Target, a YARHG domain-containing protein from Paracoccaceae: MPRLIATFLLLLTVSPALANDPYCERPWFIRNLIFDRAGYCFSSALGQSVFDNSDCTGTDVALSDRDSQAVAQIRELEAWMGCKMDTGVRRLETLPELQDLRRFAVLPVPIDEGSYGCIGYLGPDLPLYTAPGAITGPVMGTIRVGSSILFEYMPERGWDFVTAYADGWKGPPSASGWLDMRFGEPECQDYAG
Starting binder, a minibinder of 63 residues: MKEDTKKMILRVGGVFYSFLLTKNPDGTIDAKLLSSEKSVLSPDFRGRFKSVTELEKYVASLL

A model of the two together, with the target as the first chain:
């Protein structure tokens, strides 16, 4: 008599640790970094762990018109996504990637509609800067031919804050910063998004 | 924002997924796949999720 071998399909349910949603951590981080730079005194465990409160001035801080608008746009995105950040924890899961944003004089606003990517950049080296229009300032990074370029932030005065990758979309970025888009978009072998 | 529908790009496992997301009155979202570079989802994929995070977790579980 043939024996039927019953194959058990083991359903592996991987329950990730209860951490804040990565899609909510970036807008939260950028919004609160704007406040931190303005001297905001964080009282939450998360705010105190992520930001240096030693030189803060209060909770009623003055923001520039640009930063006030950026904060408002970020809050609208957070609300649409239903973000509920647990500020009782002491860690952002995505902080290693987000820390790079601290290097820039002007912080980008996360895009609220469709991001996209360049695959296989075709042109000459592209310098990246600390702010829109800061072409006399330091070069914060350089995009080389063959790079992937990720557009995840709102354009500003014809400039885009971008992240570049030397080898596909995985691993640490090779460069990030404000890219001059006033004279056209990068020419690429293909596009994602 | 007053719009119930938003196009959103997710990166899961190094792959882009472009979704059309519609927010329902109960706070859930309906997701329709628009495009991806290489997809573990069928081209006509649709689903309902509690949040964008749950959509991402679902896609990740298929990798």
């Amino acid at each position: 008599m043939p024996r039927l071998i019953a194959t058990f399909l083991l359903l592996l349910t991987v329950s990730p640790a209860l951490a804040n949603d990565p899609y909510c951590e970036r807008p939260w981080f950028i919004r609160n970094l704007i406040f931190d730079r303005a001297g905001y005194c964080f009282s939450s465990a998360l705010g105190q762990s992520v930001f240096d409160n030693s030189d803060c001035t209060g909770t009623d801080v003055a923001l520039s018109d640009r930063d006030s608008q950026a904060v408002a746009q970020i809050r609208e995105l957070e609300a649409w996504m239903g973000c509920k950040m647990d500020t009782g924890v002491r860690r952002l899961e995505t902080l290693p990637e987000l820390q790079d944003l601290r290097r820039f004089a002007v912080l980008p606003v996360p895009i609220d509609e469709g991001s996209y990517g360049c695959i296989g950049y075709l042109g000459p080296d592209l310098p990246l800067y600390t702010a829109p229009g800061a072409i006399t300032g330091p070069v914060m990074g350089t995009i080389r031919v063959g790079s992937s370029i990720l557009f995840e932030y709102m354009p500003e005065r014809g400039w885009d804050f971008v992240t570049a990758y030397a080898d596909g979309w995985k691993g640490p970025p090779s460069a990030s910063g404000w890219l001059d888009m006033r004279f056209g978009e990068p020419e690429c072998q293909d596009y994602a998004g | 924002m007053k719009e119930d529908t938003k196009k959103m790009i997710l990166r899961v496992g190094g792959v882009f997924y472009s979704f059309l997301l519609t927010k329902n009155p109960d706070g859930t979202i309906d997701a329709k796949l628009l495009s991806s570079e290489k997809s573990v989802l069928s081209p006509d994929f649709r689903g309902r999720f509690k949040s964008v995070t749950e959509l991402e977790k679902y896609v990740a579980s298929l990798l």

The site on the target mixed greasy and aromatic residues with a few polar and charged ones. Helices supplied P22, Y23, L77, W80 and M81. Strands supplied Y116, G117, I119, L150, Y165, Y191 and A192. Loops supplied D21, G82, E113, G114, S115, W169, K170, G171 and G193. The binder brought three strands and a helix, joined by loops. Its starting placement on the target was not modelled with confidence, so early contacts deserve caution.

None of these binders has been made or tested; the structures and the effects on binding are all computed. Each round began from the best design so far, and each can be read as a question: given what the old residue touched, what should the replacement do?

## Round 1: F to M at position 16

Position 16 sat on the binder's second strand. The starting model gave F16 no reliable placement, so its contacts could not be listed. The replacement exchanged an aromatic ring for a flexible, greasy chain.

The F to M variant was scored against the best design so far, and its predicted binding was judged better. M16 was carried forward. It lay against the target's L150, W169 and A192, a largely nonpolar surface that probably suited a nonpolar side chain. Why F did less well, the contacts could not say.

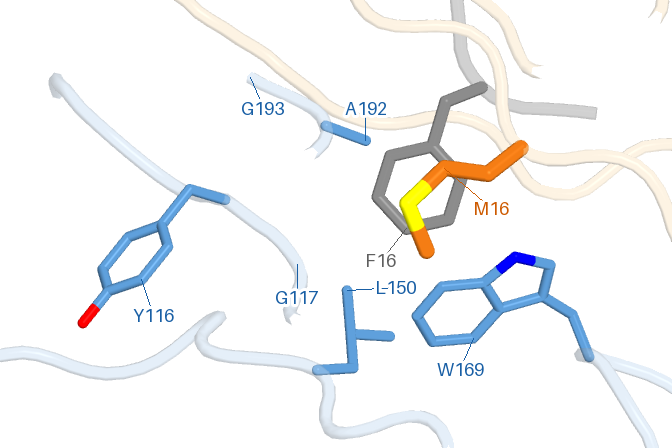
F to M at position 16, with the old side chain in gray, the new one in orange and target residues including L150, W169 and A192 in blue. These views use one predicted model apiece and draw its polar contacts as dashes; the discussion ignores those that don't recur across predictions.

## Round 2: K to F at position 6

K6, on the first strand, rested against the target's L77, W80 and D112, and its positive charge formed a salt bridge with D112. The replacement gave up that charge for an aromatic ring.

When F went in at position 6, predicted affinity for the target held about level, so K6 stayed. F6 kept contact with W80 and D112 and added I111 and E113. The new ring contacts may roughly have paid for the lost salt bridge.

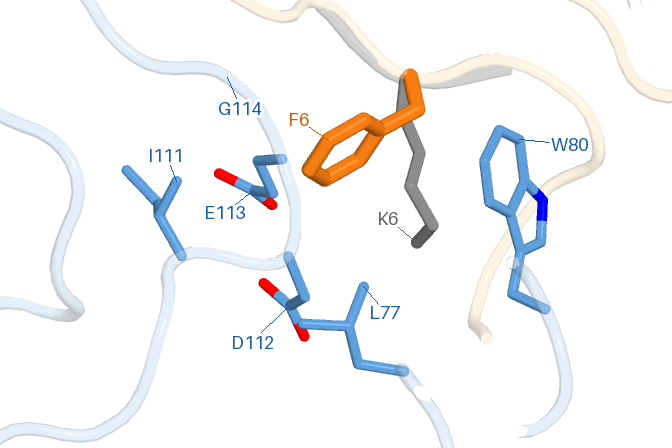
K to F at position 6, beside the target's L77, W80, I111, D112 and E113.

## Round 3: I to Y at position 9

I9, also on the first strand, nestled against the target's S115, Y116 and L150. The replacement was larger and carried a polar hydroxyl group.

With Y9 in place, the binder was predicted to underperform the best design so far, and I9 was kept. The model could not place Y9 reliably, so no new contacts can be named. A likely reason is size: the spot that held isoleucine may not have had room for tyrosine.

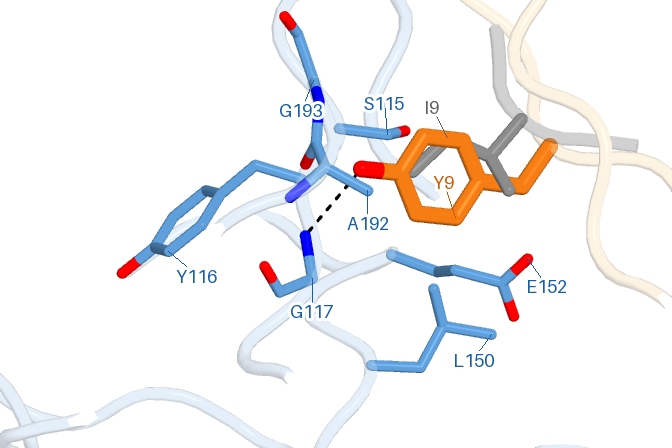
I to Y at position 9, near the target's S115, Y116 and L150.

## Round 4: L to K at position 10

L10, next along the first strand, only grazed the target's Y23. The replacement put a positive charge where there had been a greasy side chain.

For the L to K variant, predicted affinity fell relative to the best design so far, and L10 stayed. K10 had no dependable position in the model. The old contact was too slight for its loss to explain much; the added charge may have been unwelcome, but the contacts do not settle it.

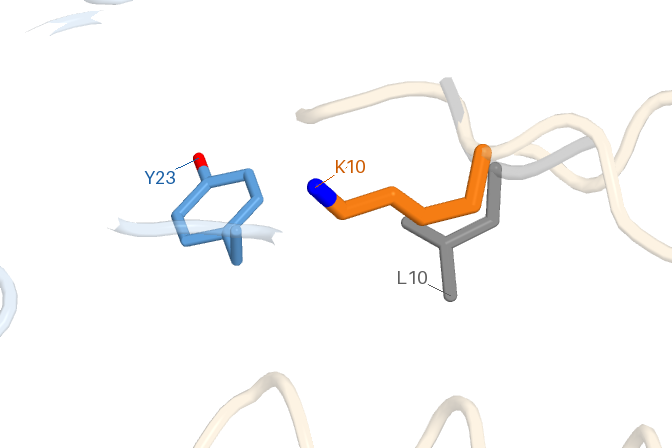
L to K at position 10, with the target's Y23.

## Round 5: M to L at position 1 and M to Y at position 16

Two replacements came together. M1, in a loop at the start of the chain, had no lasting contact with the target. M16 was the residue brought in by round 1, lying against L150, W169 and A192.

With both in place, the binder was predicted to bind the target plausibly and much better than before. L1 and Y16 were both carried forward. L1 still touched nothing consistently. Y16 kept W169 and A192, and exchanged L150 for I119. Elsewhere, the backbone of K7 gained a hydrogen bond to S115 and L21 reached W80, while E37 lost its contacts with I119 and W169. Tyrosine's ring probably suited this partly aromatic surface, but the two replacements were never separated, so neither can claim the gain.

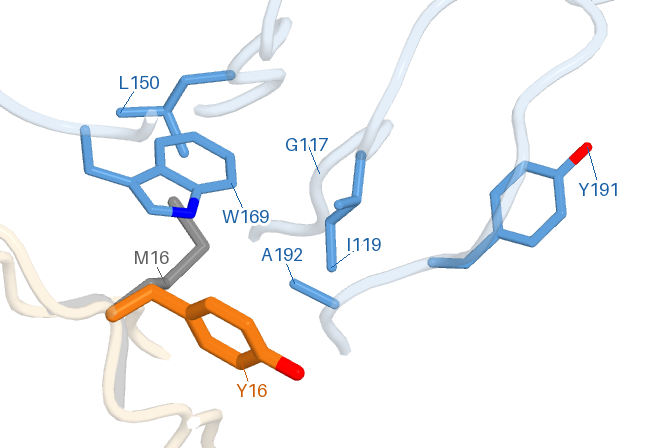
M to Y at position 16, near the target's I119, L150, W169 and A192.

## Round 6: L to S at position 10 and R to L at position 11

L10 still only brushed Y23. Its neighbor R11 did far more: its side chain hydrogen-bonded to Y165 and to the backbone of W169 and G171, and also lay against Y165 and W169.

A note on this pair: predicted binding went down, and L10 and R11 were retained. S10 made the same faint contact with Y23. L11 still lay against Y165 and W169, but all the side-chain hydrogen bonds were gone, as expected, since leucine cannot form them. Contacts from K6 to L77, the K7 backbone to S115 and L21 to W80 also disappeared. The arginine's lost bonds are a likely cause, though the pair was not split.

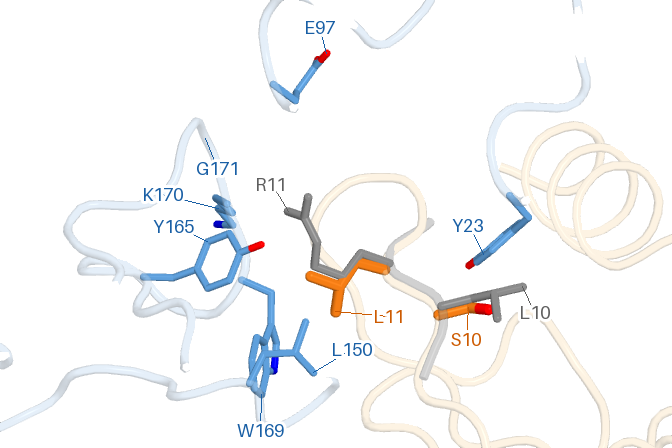
R to L at position 11 and L to S at position 10, with the target's Y23, Y165, W169 and G171.

## Round 7: I to V at position 9 and V to W at position 52

I9 now touched the target's Y116, L150 and A192. V52, on the binder's helix, lay against Y23 and M81. One replacement trimmed a side chain slightly; the other enlarged one greatly.

The double variant was scored against the best design so far, and its predicted binding was judged far worse. I9 and V52 stayed. Neither new residue was placed reliably, so no new contacts can be listed. All four side chains are nonpolar, which points to size as the likelier problem, but which replacement did the harm is unknown.

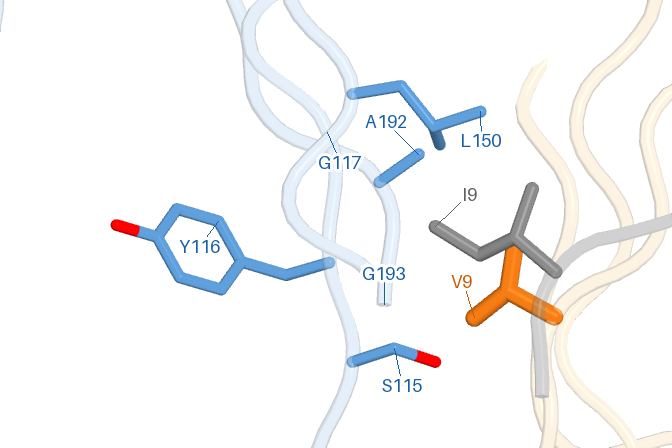
I to V at position 9, near the target's Y116, L150 and A192.

## Round 8: E to S at position 56

E56, on the helix, both hydrogen-bonded to the target's Y23 and lay against it. Serine is also polar, but shorter and uncharged.

When S went in at position 56, predicted affinity for the target fell sharply, and E56 was kept. S56 still touched Y23 but no longer hydrogen-bonded to it. Around the same tyrosine, L10 gained a contact and M8 lost one. The likely reason is the missing hydrogen bond, which the shorter side chain did not replace.

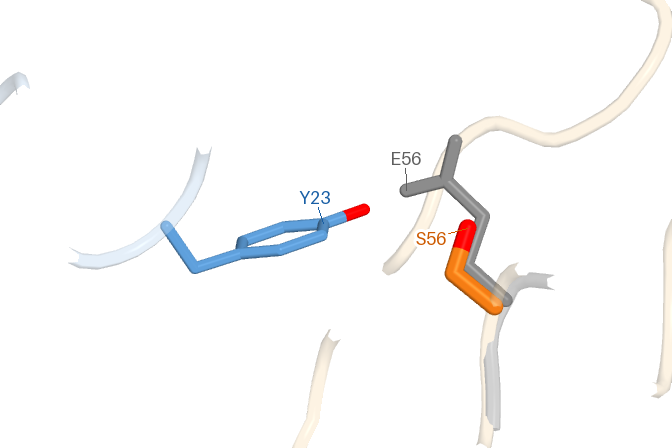
E to S at position 56, against the target's Y23.

## Round 9: E to Y at position 37

E37, in a loop, had only a marginal contact with the target's W169. The replacement removed a negative charge and added a large ring.

With Y37 in place, the binder was predicted to underperform the best design so far by a wide margin, so E37 remained. Y37 actually touched more of the target, meeting both I119 and W169, and L10 gained Y23. Against that, the K7 backbone lost its hydrogen bond to S115 and L21 lost W80. Perhaps the acid's charge was worth more here than the extra surface.

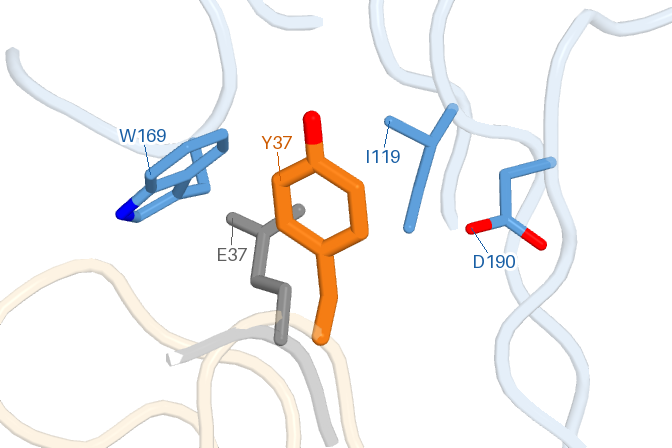
E to Y at position 37, near the target's I119 and W169.

## Round 10: E to D at position 37 and T to S at position 53

E37 was still only skimming W169. T53, on the helix, hydrogen-bonded to the target's D21. Both replacements were conservative: one acid for another, and one hydroxyl side chain for another.

For the double variant, predicted affinity stayed about level with the best design so far, and E37 and T53 were kept. D37 hydrogen-bonded to W169, and S53 preserved the bond to D21. Y16 gained a hydrogen bond to the backbone of A192 but lost I119. Keeping the same chemistry at both positions probably explains the small effect, though two opposing effects could also have canceled.

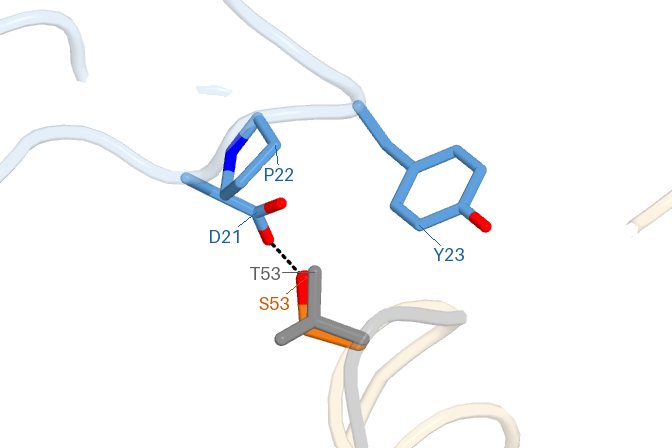
T to S at position 53, with the target's D21, P22 and Y23.

## Round 11: E to L at position 37

E37 again began with its faint contact to W169. Leucine is close to glutamate in size, but greasy and uncharged.

With L37 in place, the binder was predicted to bind the target plausibly but much worse, and E37 stayed. L37 settled against I119. Several contacts appeared elsewhere: the E3 backbone hydrogen-bonded to W80, K6 formed a salt bridge with D112, and Y16 met L150. M8 lost Y23 and Y16 lost I119. Since gains were plentiful, the contact list alone does not explain the drop; losing the acid's charge is one possible reason.

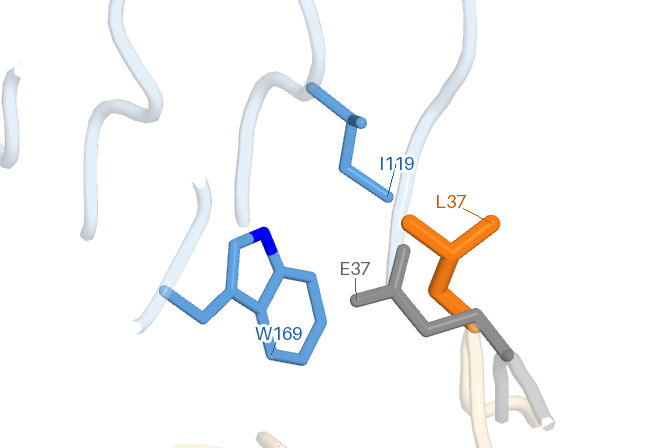
E to L at position 37, near the target's I119 and W169.

## Round 12: Y to D at position 16

Y16, carried forward from round 5, lay against the target's I119, W169 and A192. The replacement swapped its ring for a small, negatively charged side chain.

A note on D16: predicted binding went down by a large amount, and Y16 was retained. The model offered no trustworthy position for D16. A charged residue probably had little to gain beside this mostly nonpolar surface, and it was too small to replace the ring.

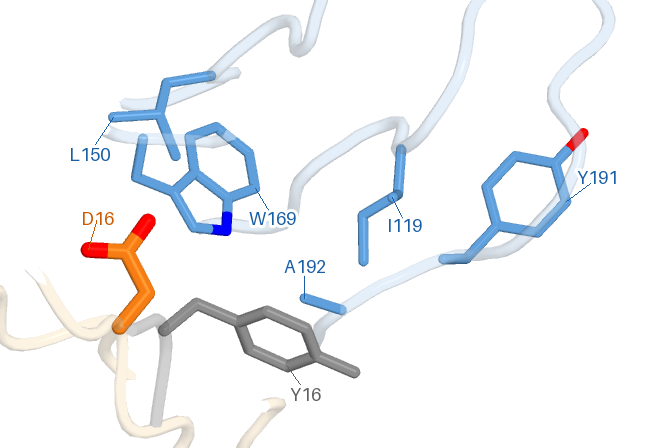
Y to D at position 16, near the target's I119, L150, W169 and A192.

## Round 13: T to S at position 53

This replacement had appeared in round 10 alongside a change at position 37; here it stood alone. T53 hydrogen-bonded to the target's D21. Serine keeps the hydroxyl group and drops a methyl group.

The T to S variant was scored against the best design so far, and its predicted binding was judged better. S53 was carried forward. It made the same hydrogen bond to D21, so the listed contacts do not account for the gain. The smaller side chain may simply have fitted more easily.

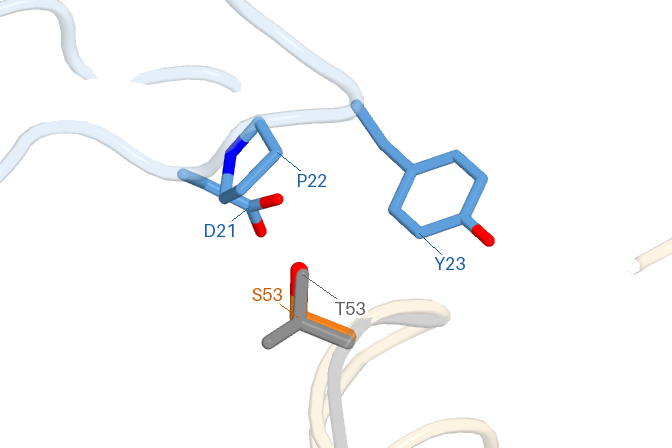
T to S at position 53, with the target's D21, P22 and Y23.

## Round 14: L to F at position 10

L10 still made only its slight contact with Y23. The replacement offered a larger, aromatic side chain to that aromatic neighbor.

When F went in at position 10, predicted affinity for the target fell sharply, and L10 stayed. F10 did lie firmly against Y23. K6 also touched D112, and E37 hydrogen-bonded to W169, but the D4 backbone lost its hydrogen bond to W80. The added bulk may have cost more than the new contact returned.

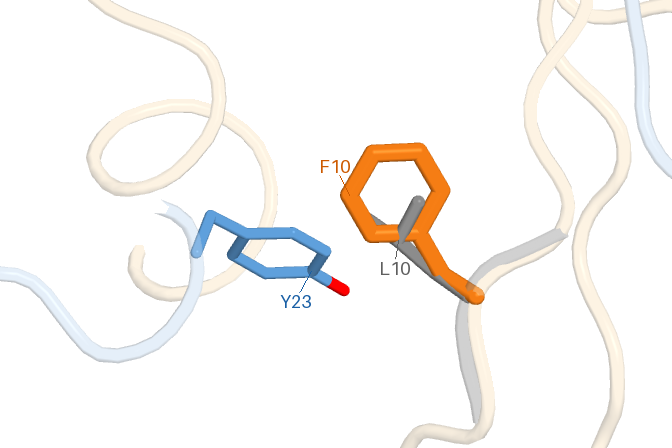
L to F at position 10, against the target's Y23.

## Round 15: L to N at position 21 and S to T at position 53

L21, on the second strand, lay against the target's W80. S53 hydrogen-bonded to D21. One replacement exchanged a greasy side chain for a polar one; the other restored the residue replaced in round 13.

With both in place, the binder was predicted to underperform the best design so far by a wide margin. L21 and S53 were kept. Neither N21 nor T53 was placed reliably. Polar asparagine was probably a poor match for the broad ring of W80, but the shared result cannot be divided between the two.

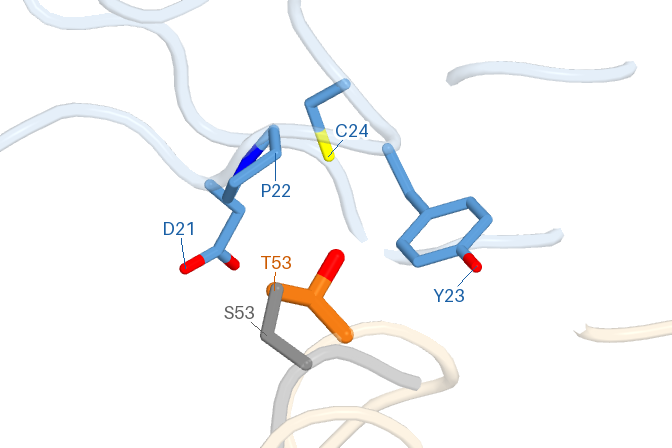
S to T at position 53, with the target's D21, P22 and Y23.

## Round 16: R to P at position 11

R11 still made its full set of contacts: side-chain hydrogen bonds to Y165 and to the backbone of W169 and G171, plus broad contact with Y165 and W169. This time it was changed alone.

For the R to P variant, predicted affinity fell far below that of the best design so far, and R11 stayed. P11 touched only W169. K6 gained D112 and the I9 backbone gained a hydrogen bond to S115, but L21 and I29 both lost W80. Proline's side chain cannot hydrogen-bond, which probably explains much of the loss.

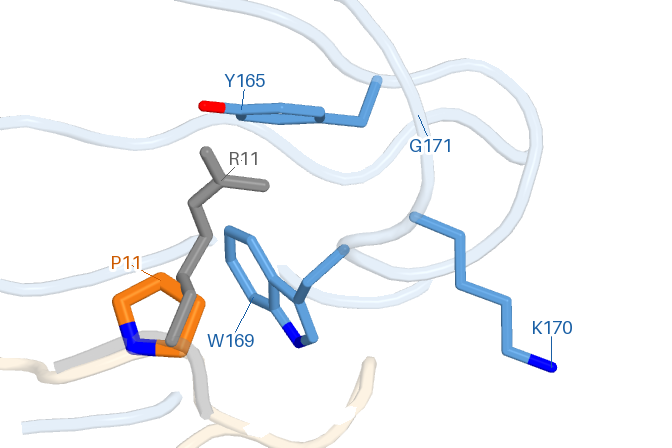
R to P at position 11, near the target's Y165, W169 and G171.

## Round 17: L to F at position 10 and S to R at position 35

The phenylalanine of round 14 returned with a partner. L10 grazed Y23, and S35, on the third strand, made a similarly slight contact with G193. Arginine offered a long, charged side chain in its place.

With both in place, the binder was predicted to bind the target plausibly but much worse, and L10 and S35 stayed. F10 again met Y23, and the R35 side chain hydrogen-bonded to the backbone of Y191. The E3 backbone bonded to W80, K6 touched D112, and the K7 backbone paired with that of G114. Lost were the D4 backbone bond to W80, K6's contact with L77 and I9's with A192. F10 had already done badly alone, so it may account for the result; the effect of R35 remains unknown.

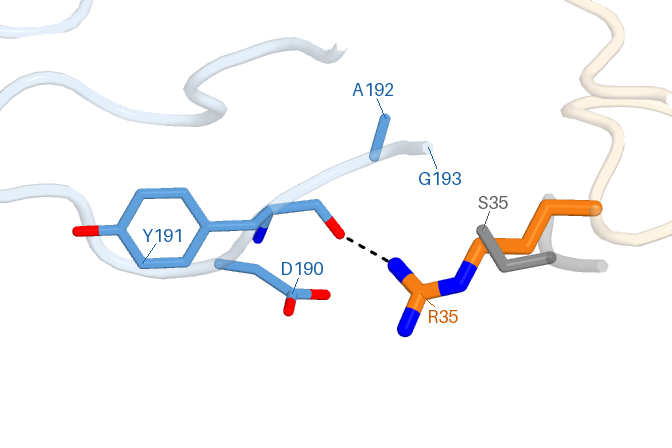
S to R at position 35, near the target's Y191 and G193.

## Round 18: K to I at position 7 and L to F at position 10

K7, on the first strand, lay against the target's G114 and G193, and its backbone hydrogen-bonded to that of S115. L10 had its usual light touch on Y23. Isoleucine removed the charge at position 7.

A note on this pair: predicted binding went down by a large amount, and K7 and L10 were retained. The I7 backbone bonded to the backbones of both E113 and S115, but the side-chain contacts with the glycines were gone. F10 met Y23, K6 gained D112, and the D4 backbone lost W80. As F10 had failed alone, it is again a likely contributor, and the share due to I7 cannot be read.

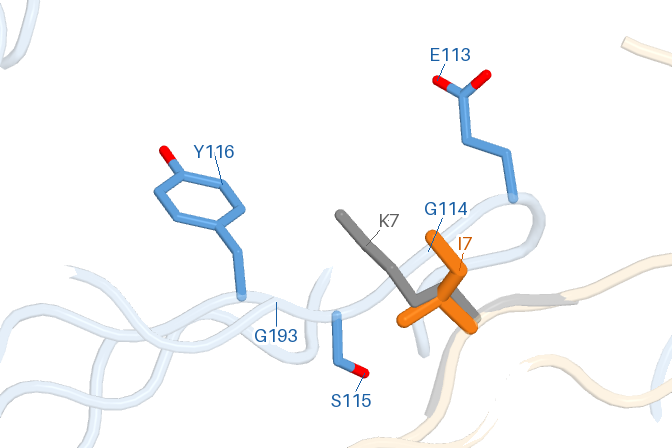
K to I at position 7, near the target's E113, G114, S115 and G193.

## The best design

The best design overall was the one from round 13. It differed from the start by M to L at position 1, F to Y at position 16 and T to S at position 53. It was predicted to bind far better than the starting design, with a confidently modelled interface.

Final binder: LKEDTKKMILRVGGVYYSFLLTKNPDGTIDAKLLSSEKSVLSPDFRGRFKSVSELEKYVASLL

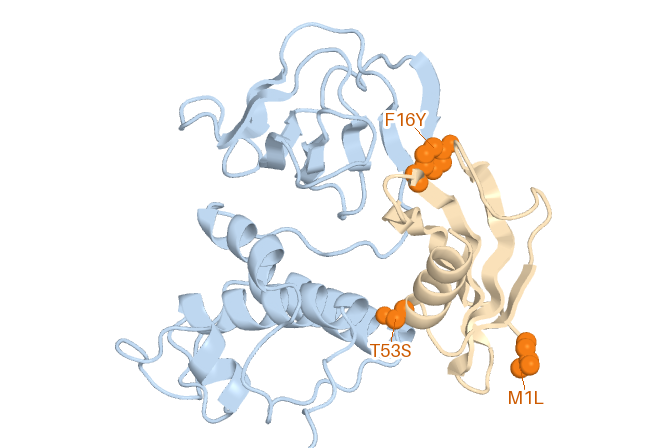
The whole final complex, with the target in pale blue, the binder in pale orange and the side chains that differ from the start as orange spheres.

## What this target wants from a binder

The predictions favor a first strand that combines greasy contact with hydrogen bonding. R11 is its clearest anchor: losing it alone was costly, and the position wants a side chain that can both hydrogen-bond and lie against Y165 and W169. Position 9 appears to want isoleucine, facing Y116, L150 and A192; tyrosine did worse, and the verdict on valine is clouded by its partner. Position 10 favors leucine over phenylalanine, even though phenylalanine touched Y23 more. Position 6 tolerated either lysine or phenylalanine.

On the second strand, position 16 wants a side chain that suits I119, W169 and A192. Methionine was predicted to beat phenylalanine, tyrosine came with a further large gain, and aspartate should be avoided. L21 and its contact with W80 look worth keeping, though asparagine was never tested there alone.

On the helix, E56 should keep its hydrogen bond to Y23, and serine at position 53 is favored for D21. V52 fits against Y23 and M81, with the case against tryptophan unproven. In the loop, position 37 favors an acid: tyrosine and leucine both did much worse, while aspartate, tested only with S53, held level.

The broader lesson is that more contact did not reliably mean better predicted binding. At positions 10 and 37, larger or greasier side chains touched more of the target and still fared badly.